# Side-chain swaps in a minibinder against a VapC toxin

The target was a VapC family toxin from a type II toxin-antitoxin system of Xanthomonadaceae.

Target sequence: MLDTSFLIAYADPEREHHAVAKAYFREAIRLNLPLLLSTLVVAEFERRQPLSQLGLHNFRVLPFNFDDGQEAARLAEELFPKDAENDRVCLVADVKILAQAKRAGARVILTEDHKSMAKYVDGLRQKGLIDCYPVLTKDGFDAGKLIDPATPGLPFPLPAAGPVKT

Starting binder sequence: QRYNFRKNISPSVLRLVMKDYDVYRQKRRRAGSDLSFDGRSADLAALVQKYGDSDEGFDALMYLQSLSDEEFEELRARL

Co-folded model of the target and the binder:
């Protein structure tokens, strides 16, 4: 699953993390992993440029449906306790995208946004409400995150386990 | 709108990648809407495995993916 911030990083060669976004996009295709794309992200990205410029055949598009709406409301209740700031009528797009990711069984959220999307993913996972992990462009490229996002890179306790065959 | 897939693609690399890409494109066109996502993804994954180790090879594939059928035929006629 990818969000608008990731697509912008992929689509703009001048973006700080463009090379990382490109590496993840390439590796996902090379591994035959579906690039899941919310219709909410389509709406946001099309304000910038036509999505067809990135190759429509690269994506598996997920329409936001009624069941996604119900799940988004349940997730929002857990992230945003009712108060003056959270009593707005508009539900943030990130939570709607995460409802789709949960229902589609996505394990990876490709994002540039460590302050909102990644925070929401981690918060919901800690509550046992979602089984996916943020993969942040700022953390660099790690192909292992596309296969097993729960495992940090190499197991630290075992950099010596395989050790080294000198 | 800033990503220009073609900016750093040599004509020789584009001709090379285009031959194999056209086989994939024709297969996709003949399948119409019946080709499963997994079928199309596997064919594209094979192209990325063959050409995608270089930035230029990957950019060529993604540029070709961005073209309409009419744009592809116009490009092929020029190359």
């Amino acid at each position: 699953m990818l969000d608008t911030s990731f697509l912008i990083a992929y689509a703009d060669p001048e973006r700080e993390h463009h090379a990382v976004a490109k590496a993840y996009f390439r590796e996902a295709i090379r591994l035959n992993l579906p690039l899941l794309l919310s219709t909410l992200v389509v709406a946001e990205f099309e304000r910038r440029q036509p999505l067809s410029q990135l190759g429509l055949h690269n994506f598996r598009v997920l329409p936001f449906n009624f069941d996604d709406g119900q799940e988004a409301a349940r997730l929002a209740e857990e992230l945003f306790p009712k108060d003056a700031e959270n009593d707005r009528v508009c539900l943030v797009a990130d939570v709607k995208i995460l409802a789709q990711a949960k229902r589609a069984g996505a394990r990876v959220i490709l994002t540039e946004d460590h302050k909102s999307m990644a925070k929401y993913v981690d918060g919901l996972r800690q509550k046992g409400l979602i089984d996916c992990y943020p993969v942040l462009t700022k953390d660099g490229f790690d192909a292992g995150k596309l296969i097993d996002p729960a495992t940090p890179g190499l197991p630290f306790p075992l950099p010596a386990a395989g050790p080294v065959k000198t | 709108q800033r990503y220009n897939f073609r900016k750093n693609i040599s004509p020789s690399v584009l001709r090379l990648v285009m031959k194999d890409y056209d086989v994939y494109r024709q297969k996709r066109r003949r399948a119409g809407s019946d080709l499963s996502f997994d079928g199309r993804s596997a064919d594209l994954a094979a192209l990325v495995q063959k050409y995608g180790d270089s930035d230029e090879g990957f950019d060529a594939l993604m540029y070709l993916q961005s073209l309409s059928d009419e744009e592809f035929e116009e490009l092929r006629a020029r190359l």

All structures and binding changes described here were predicted computationally, not observed in experiments.

## 1. Arg28 to Leu and Asp43 to Ala

With these swaps in the binder, predicted binding fell below that of the starting design. Arg28, in helix 1, had rested against target His57 and hydrogen-bonded to it. Leucine kept the packing but could not form the bond, a plausible cost even though binder Arg40 gained one to that histidine's backbone. Position 43 had no stable contact either way.

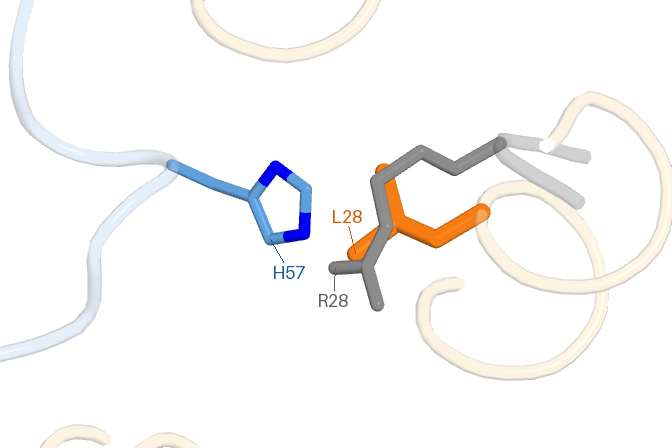
Arg28 to Leu beside target His57, with the old side chain gray, the new one orange and the target blue. Throughout, dashed lines are the polar contacts of just the one model drawn; the text counts only contacts that most of the models share.

## 2. Gln1 to Gly and Phe37 to Tyr

Predicted affinity for this pair was improved. Position 1 only grazed the target before and after. Phe37, in helix 2, had packed against target Arg60, whereas tyrosine, which adds a hydroxyl to the ring, lightly touched target Asn58, Phe59 and Arg60. These contacts did not explain the gain. The variant became the working design.

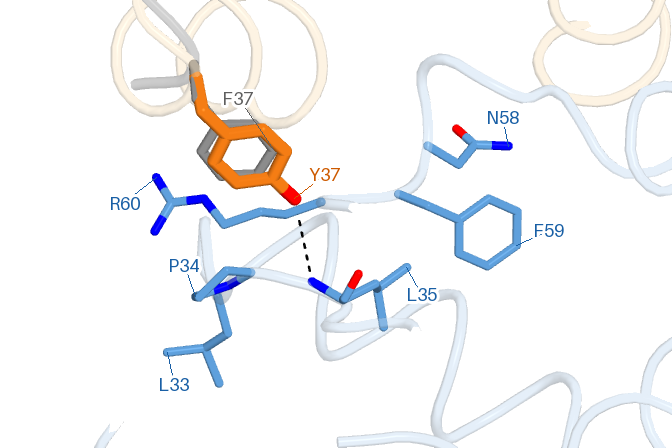
Phe37 to Tyr near target Pro34, Asn58, Phe59 and Arg60.

## 3. Tyr37 to Val and Ala45 to Ile

Bearing these helix 2 swaps, the binder was predicted to bind much less strongly than the working design. Val37 packed against target Arg60, and Ile45, like alanine, against target Asn32. However, binder Leu44 and Met62 both lost target Ile29, and binder Gln49 lost its hydrogen bond to the target Arg30 backbone. Removing the ring or crowding position 45 may have shifted the helices.

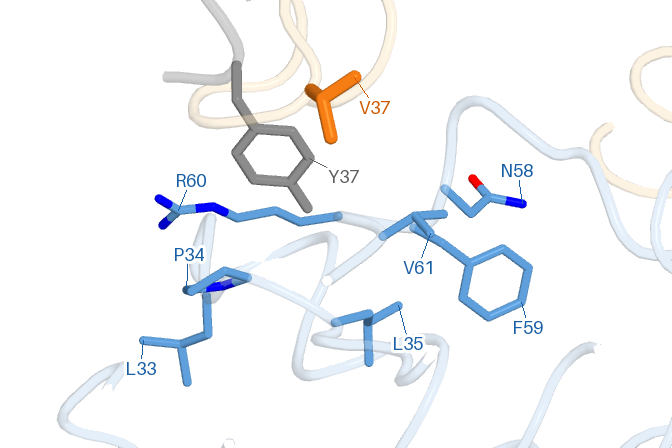
Tyr37 to Val near target Pro34, Phe59 and Arg60.

## 4. Tyr3 to Phe and Ser66 to Ala

As long as it carried this pair, the binder was expected to fall far short of the working design. Tyr3, in the N-terminal loop, had made a backbone-to-backbone hydrogen bond with target Ala11 and another hydrogen bond with target Lys22. Phenylalanine lost both and lay against target Tyr10, Ala11 and Leu54, suggesting that the hydroxyl helped position the loop. Ala66 preserved serine's contact with target Gln53.

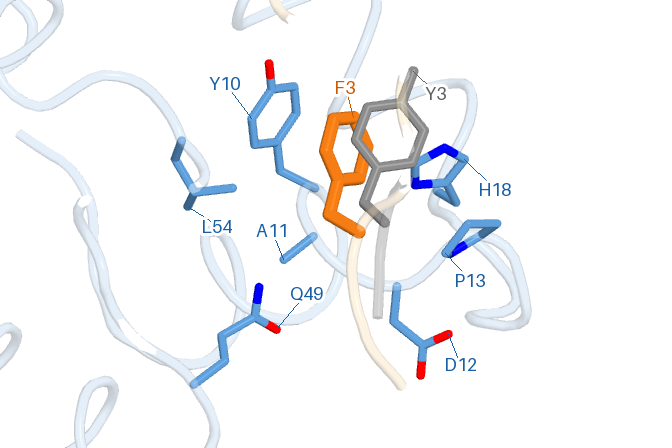
Tyr3 to Phe among target Tyr10, Ala11, Pro13, His18 and Leu54.

## 5. Asp38 to Gln and Gly52 to Asp

What these swaps did to modelled binding was weaken it sharply. Neutral glutamine gave up the salt bridge from Asp38, in helix 2, to target Arg60. The loop backbone at Gly52 had hydrogen-bonded to target Arg26 and Arg30, and aspartate kept only the first bond. Either the lost charge or the loss of glycine's backbone freedom could have been responsible.

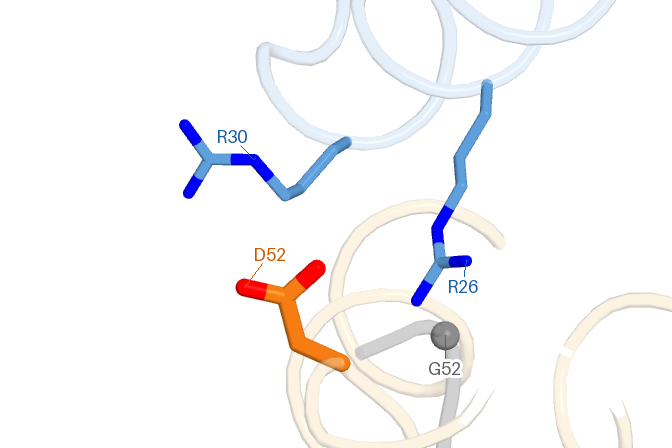
Gly52 to Asp beside target Arg26 and Arg30.

## 6. Phe5 to Tyr and Ala45 to Gln

For this variant, computed binding went down steeply. In the N-terminal loop, Tyr5 replaced phenylalanine's packing against target Tyr10 with a hydrogen bond. Gln45 stayed against target Asn32 and also bonded to the target Arg30 backbone. The contacts offered no clear cause, although new polar bonds do not always repay the cost of shedding water.

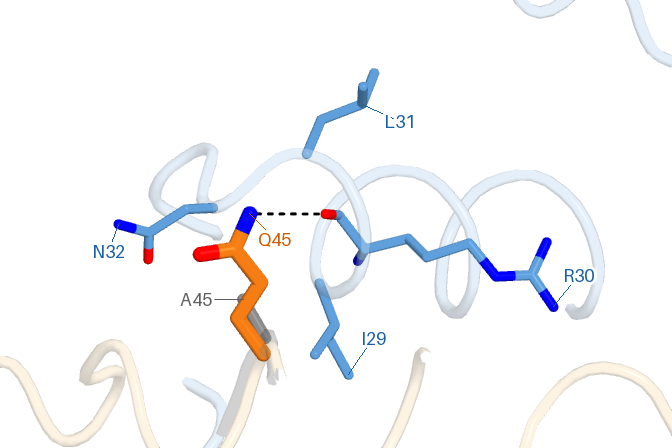
Ala45 to Gln near target Ile29, Arg30 and Asn32.

## 7. Ala42 to Gly and Asp55 to Val

With both swaps in place, predicted binding stayed about level. Position 42 brushed target Asn32 either way. Valine removed the salt bridge from Asp55, in helix 3, to target Arg26. That bridge may have been dispensable, or offset by a new hydrogen bond from the binder Gly39 backbone to target Asn32. Neither swap was carried forward.

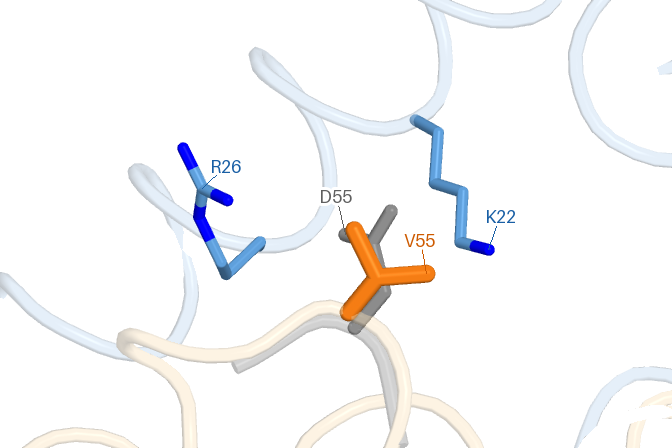
Asp55 to Val beside target Lys22 and Arg26.

## 8. Ala45 to Leu and Asp55 to Ile

Predicted affinity for this pair was severely compromised. Isoleucine also removed the bridge to target Arg26, but the previous variant had tolerated that loss, making Leu45 the likelier cause. Although leucine still met target Asn32, binder Leu44 lost target Ile29 and binder Gln49 lost its bond to target Arg30, as in the variant containing Ile45.

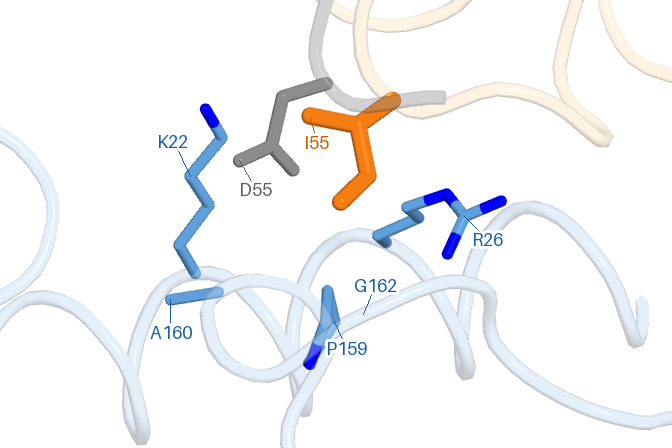
Asp55 to Ile near target Lys22 and Arg26.

## 9. Tyr24 to Phe and Arg40 to Leu

Bearing these swaps, the binder was modelled as binding less strongly. Tyr24, in helix 1, had skimmed target His57, while phenylalanine made no lasting contact. In helix 2, Leu40 just reached that histidine, where arginine had lacked a stable partner. Such faint changes left the decline unexplained.

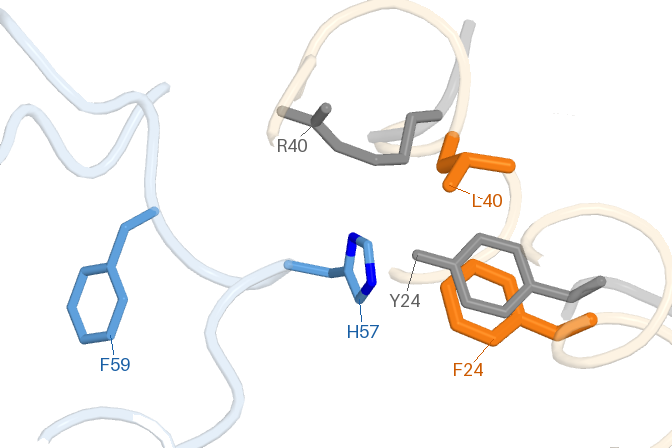
Arg40 to Leu and Tyr24 to Phe near target His57 and Phe59.

## 10. Ala45 to Asn and Phe58 to Trp

With this pair included, the binder was expected to underperform the working design by a wide margin. Ala45 had sat against target Asn32, and Phe58, in helix 3, against target Lys22 and Arg26, whose long hydrocarbon stems can support a ring. The variant could not be placed reliably on the target, so crowding by the larger side chains remained a guess.

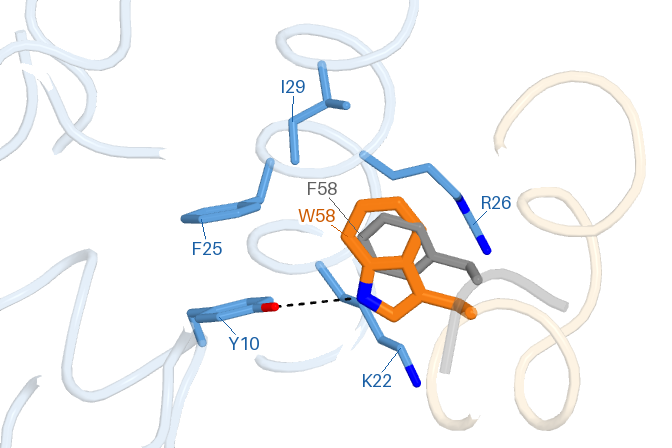
Phe58 to Trp near target Lys22, Phe25, Arg26 and Ile29.

## 11. Ala42 to Asn and Met62 to Ser

The effect of these swaps was to weaken predicted binding greatly. Asn42 gained a hydrogen bond to target Asn32. Met62, in helix 3, had covered target Ile29, but the small, polar serine contacted target Gly55 and Leu56 instead. Binder Arg28 also lost target His57, and binder Gln65 its bond to target Asn58. Losing a hydrophobic anchor may have let the binder slide.

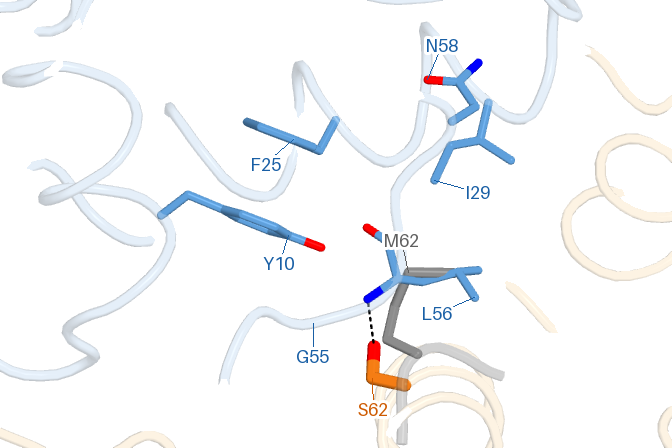
Met62 to Ser among target Ile29, Gly55, Leu56 and Asn58.

## 12. Ser41 to Lys and Asp59 to Ser

For this variant, computed binding went down markedly. Ser41, in helix 2, had only grazed target Asn32; lysine packed against it and bonded to the target Leu33 backbone. In helix 3, serine reduced the salt bridge between Asp59 and target Lys22 to a hydrogen bond. Both swaps made the binder more positive, probably a poor match for a surface rich in basic residues.

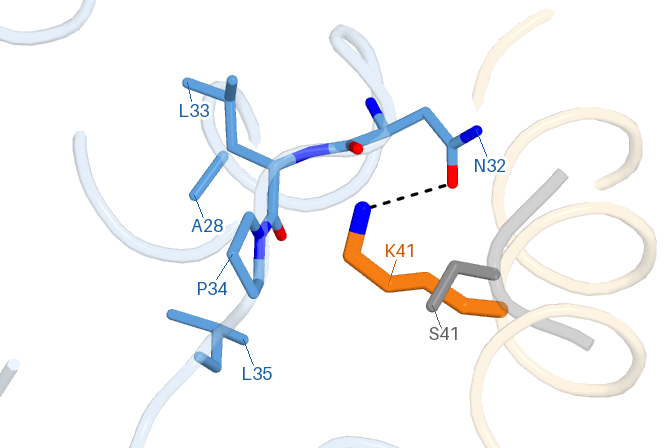
Ser41 to Lys near target Asn32, Leu33 and Pro34.

## 13. Arg2 to Tyr and Arg40 to Met

With these swaps in place, predicted binding rose. In the N-terminal loop, Tyr2 retained arginine's packing against target Gln49 but lost its hydrogen bond to the target Arg48 backbone. Position 40 had no stable partner before or after. The contacts did not account for the gain. Shedding positive charge might have helped, although the Leu40 variant suggested that removing one arginine was no guarantee. Both swaps joined the working design.

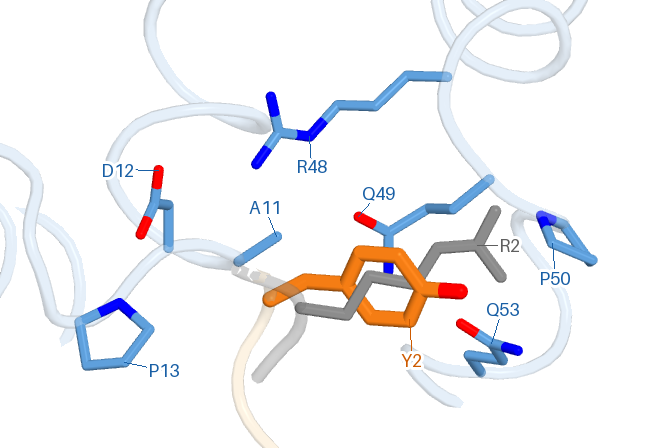
Arg2 to Tyr near target Arg48, Gln49 and Gln53.

## 14. Met62 to Gln and Ser68 to Thr

Predicted affinity for this pair was heavily compromised relative to the new working design. Met62 had packed against target Ile29 and Asn58. Glutamine, similar in length but polar, offered only a hydrogen bond to the latter, and binder Gln65 stopped packing there. Loop position 68 never held the target steadily, pointing to methionine's loss as the likelier cause.

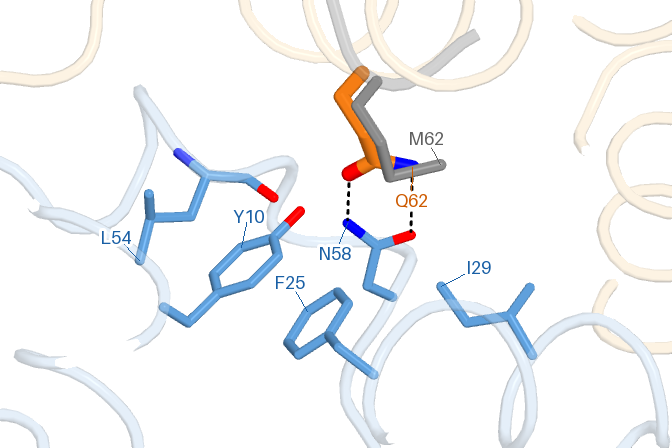
Met62 to Gln near target Phe25, Ile29 and Asn58.

## 15. Ser41 to Gln and Met62 to Gln

Bearing these swaps, the binder was predicted to bind far less strongly. In the working design, Ser41 hydrogen-bonded to target Asn32, whereas the longer glutamine merely brushed target Asn32 and Leu33. Gln62 again abandoned target Ile29. The repetition strengthened the case for a hydrophobic side chain there, though position 62 was never changed alone.

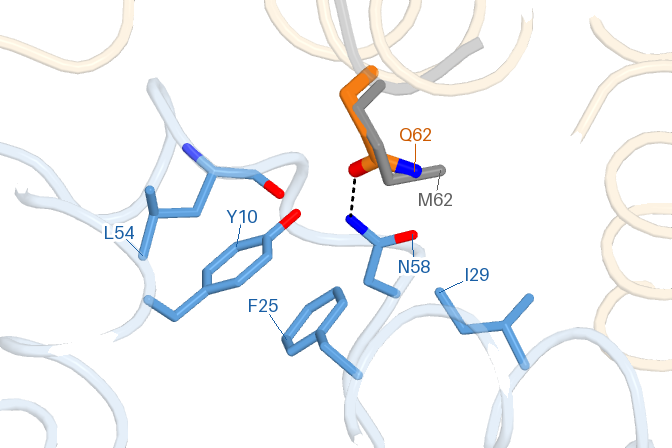
Met62 to Gln with target Tyr10, Phe25, Ile29, Leu54 and Asn58.

## The final design

The best design was variant 13, which combined Gln1 to Gly, Arg2 to Tyr, Phe37 to Tyr and Arg40 to Met. Its interface was modelled with confidence, and its predicted binding far exceeded that of the start.

Final binder sequence: GYYNFRKNISPSVLRLVMKDYDVYRQKRRRAGSDLSYDGMSADLAALVQKYGDSDEGFDALMYLQSLSDEEFEELRARL

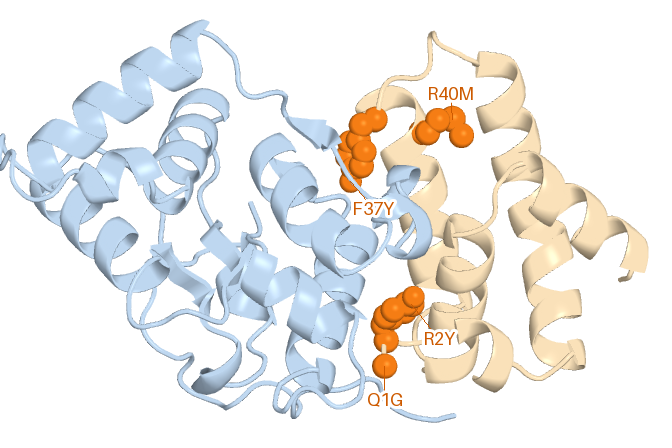
The final complex, with the target pale blue, the binder pale orange and side chains that differ from the start as orange spheres.

## What this target wants from a binder

Because swaps came in pairs, preferences at single positions remained inferences. The predictions favored a hydrophobic center, with binder Leu44, Val48 and Met62 around target Ile29, and binder Phe58 against target Lys22 and Arg26. Acidic residues flanked it: binder Asp38 paired with target Arg60, Asp59 with target Lys22, and the apparently more replaceable Asp55 with target Lys22 and Arg26.

They also favored small binder residues, Ser41 and Ala45 at target Asn32 and Gly52 at target Arg26. Tyrosines suited the edges, with binder Tyr2 on target Gln49, Tyr3 at target Ala11 and Pro13, and Tyr37 across target Pro34, Phe59 and Arg60. Long polar side chains added support: binder Arg28 at target His57, Gln49 at the target Arg30 backbone, and Gln65 at target Asn58.

The predictions disfavored variants that enlarged binder positions 41, 45 or 52, made position 62 polar, removed the charge at 28, 38 or 59, or stripped Tyr3 of its hydroxyl or Tyr37 of its ring. New hydrogen bonds did not rescue any variant that gave up packing against target Ile29.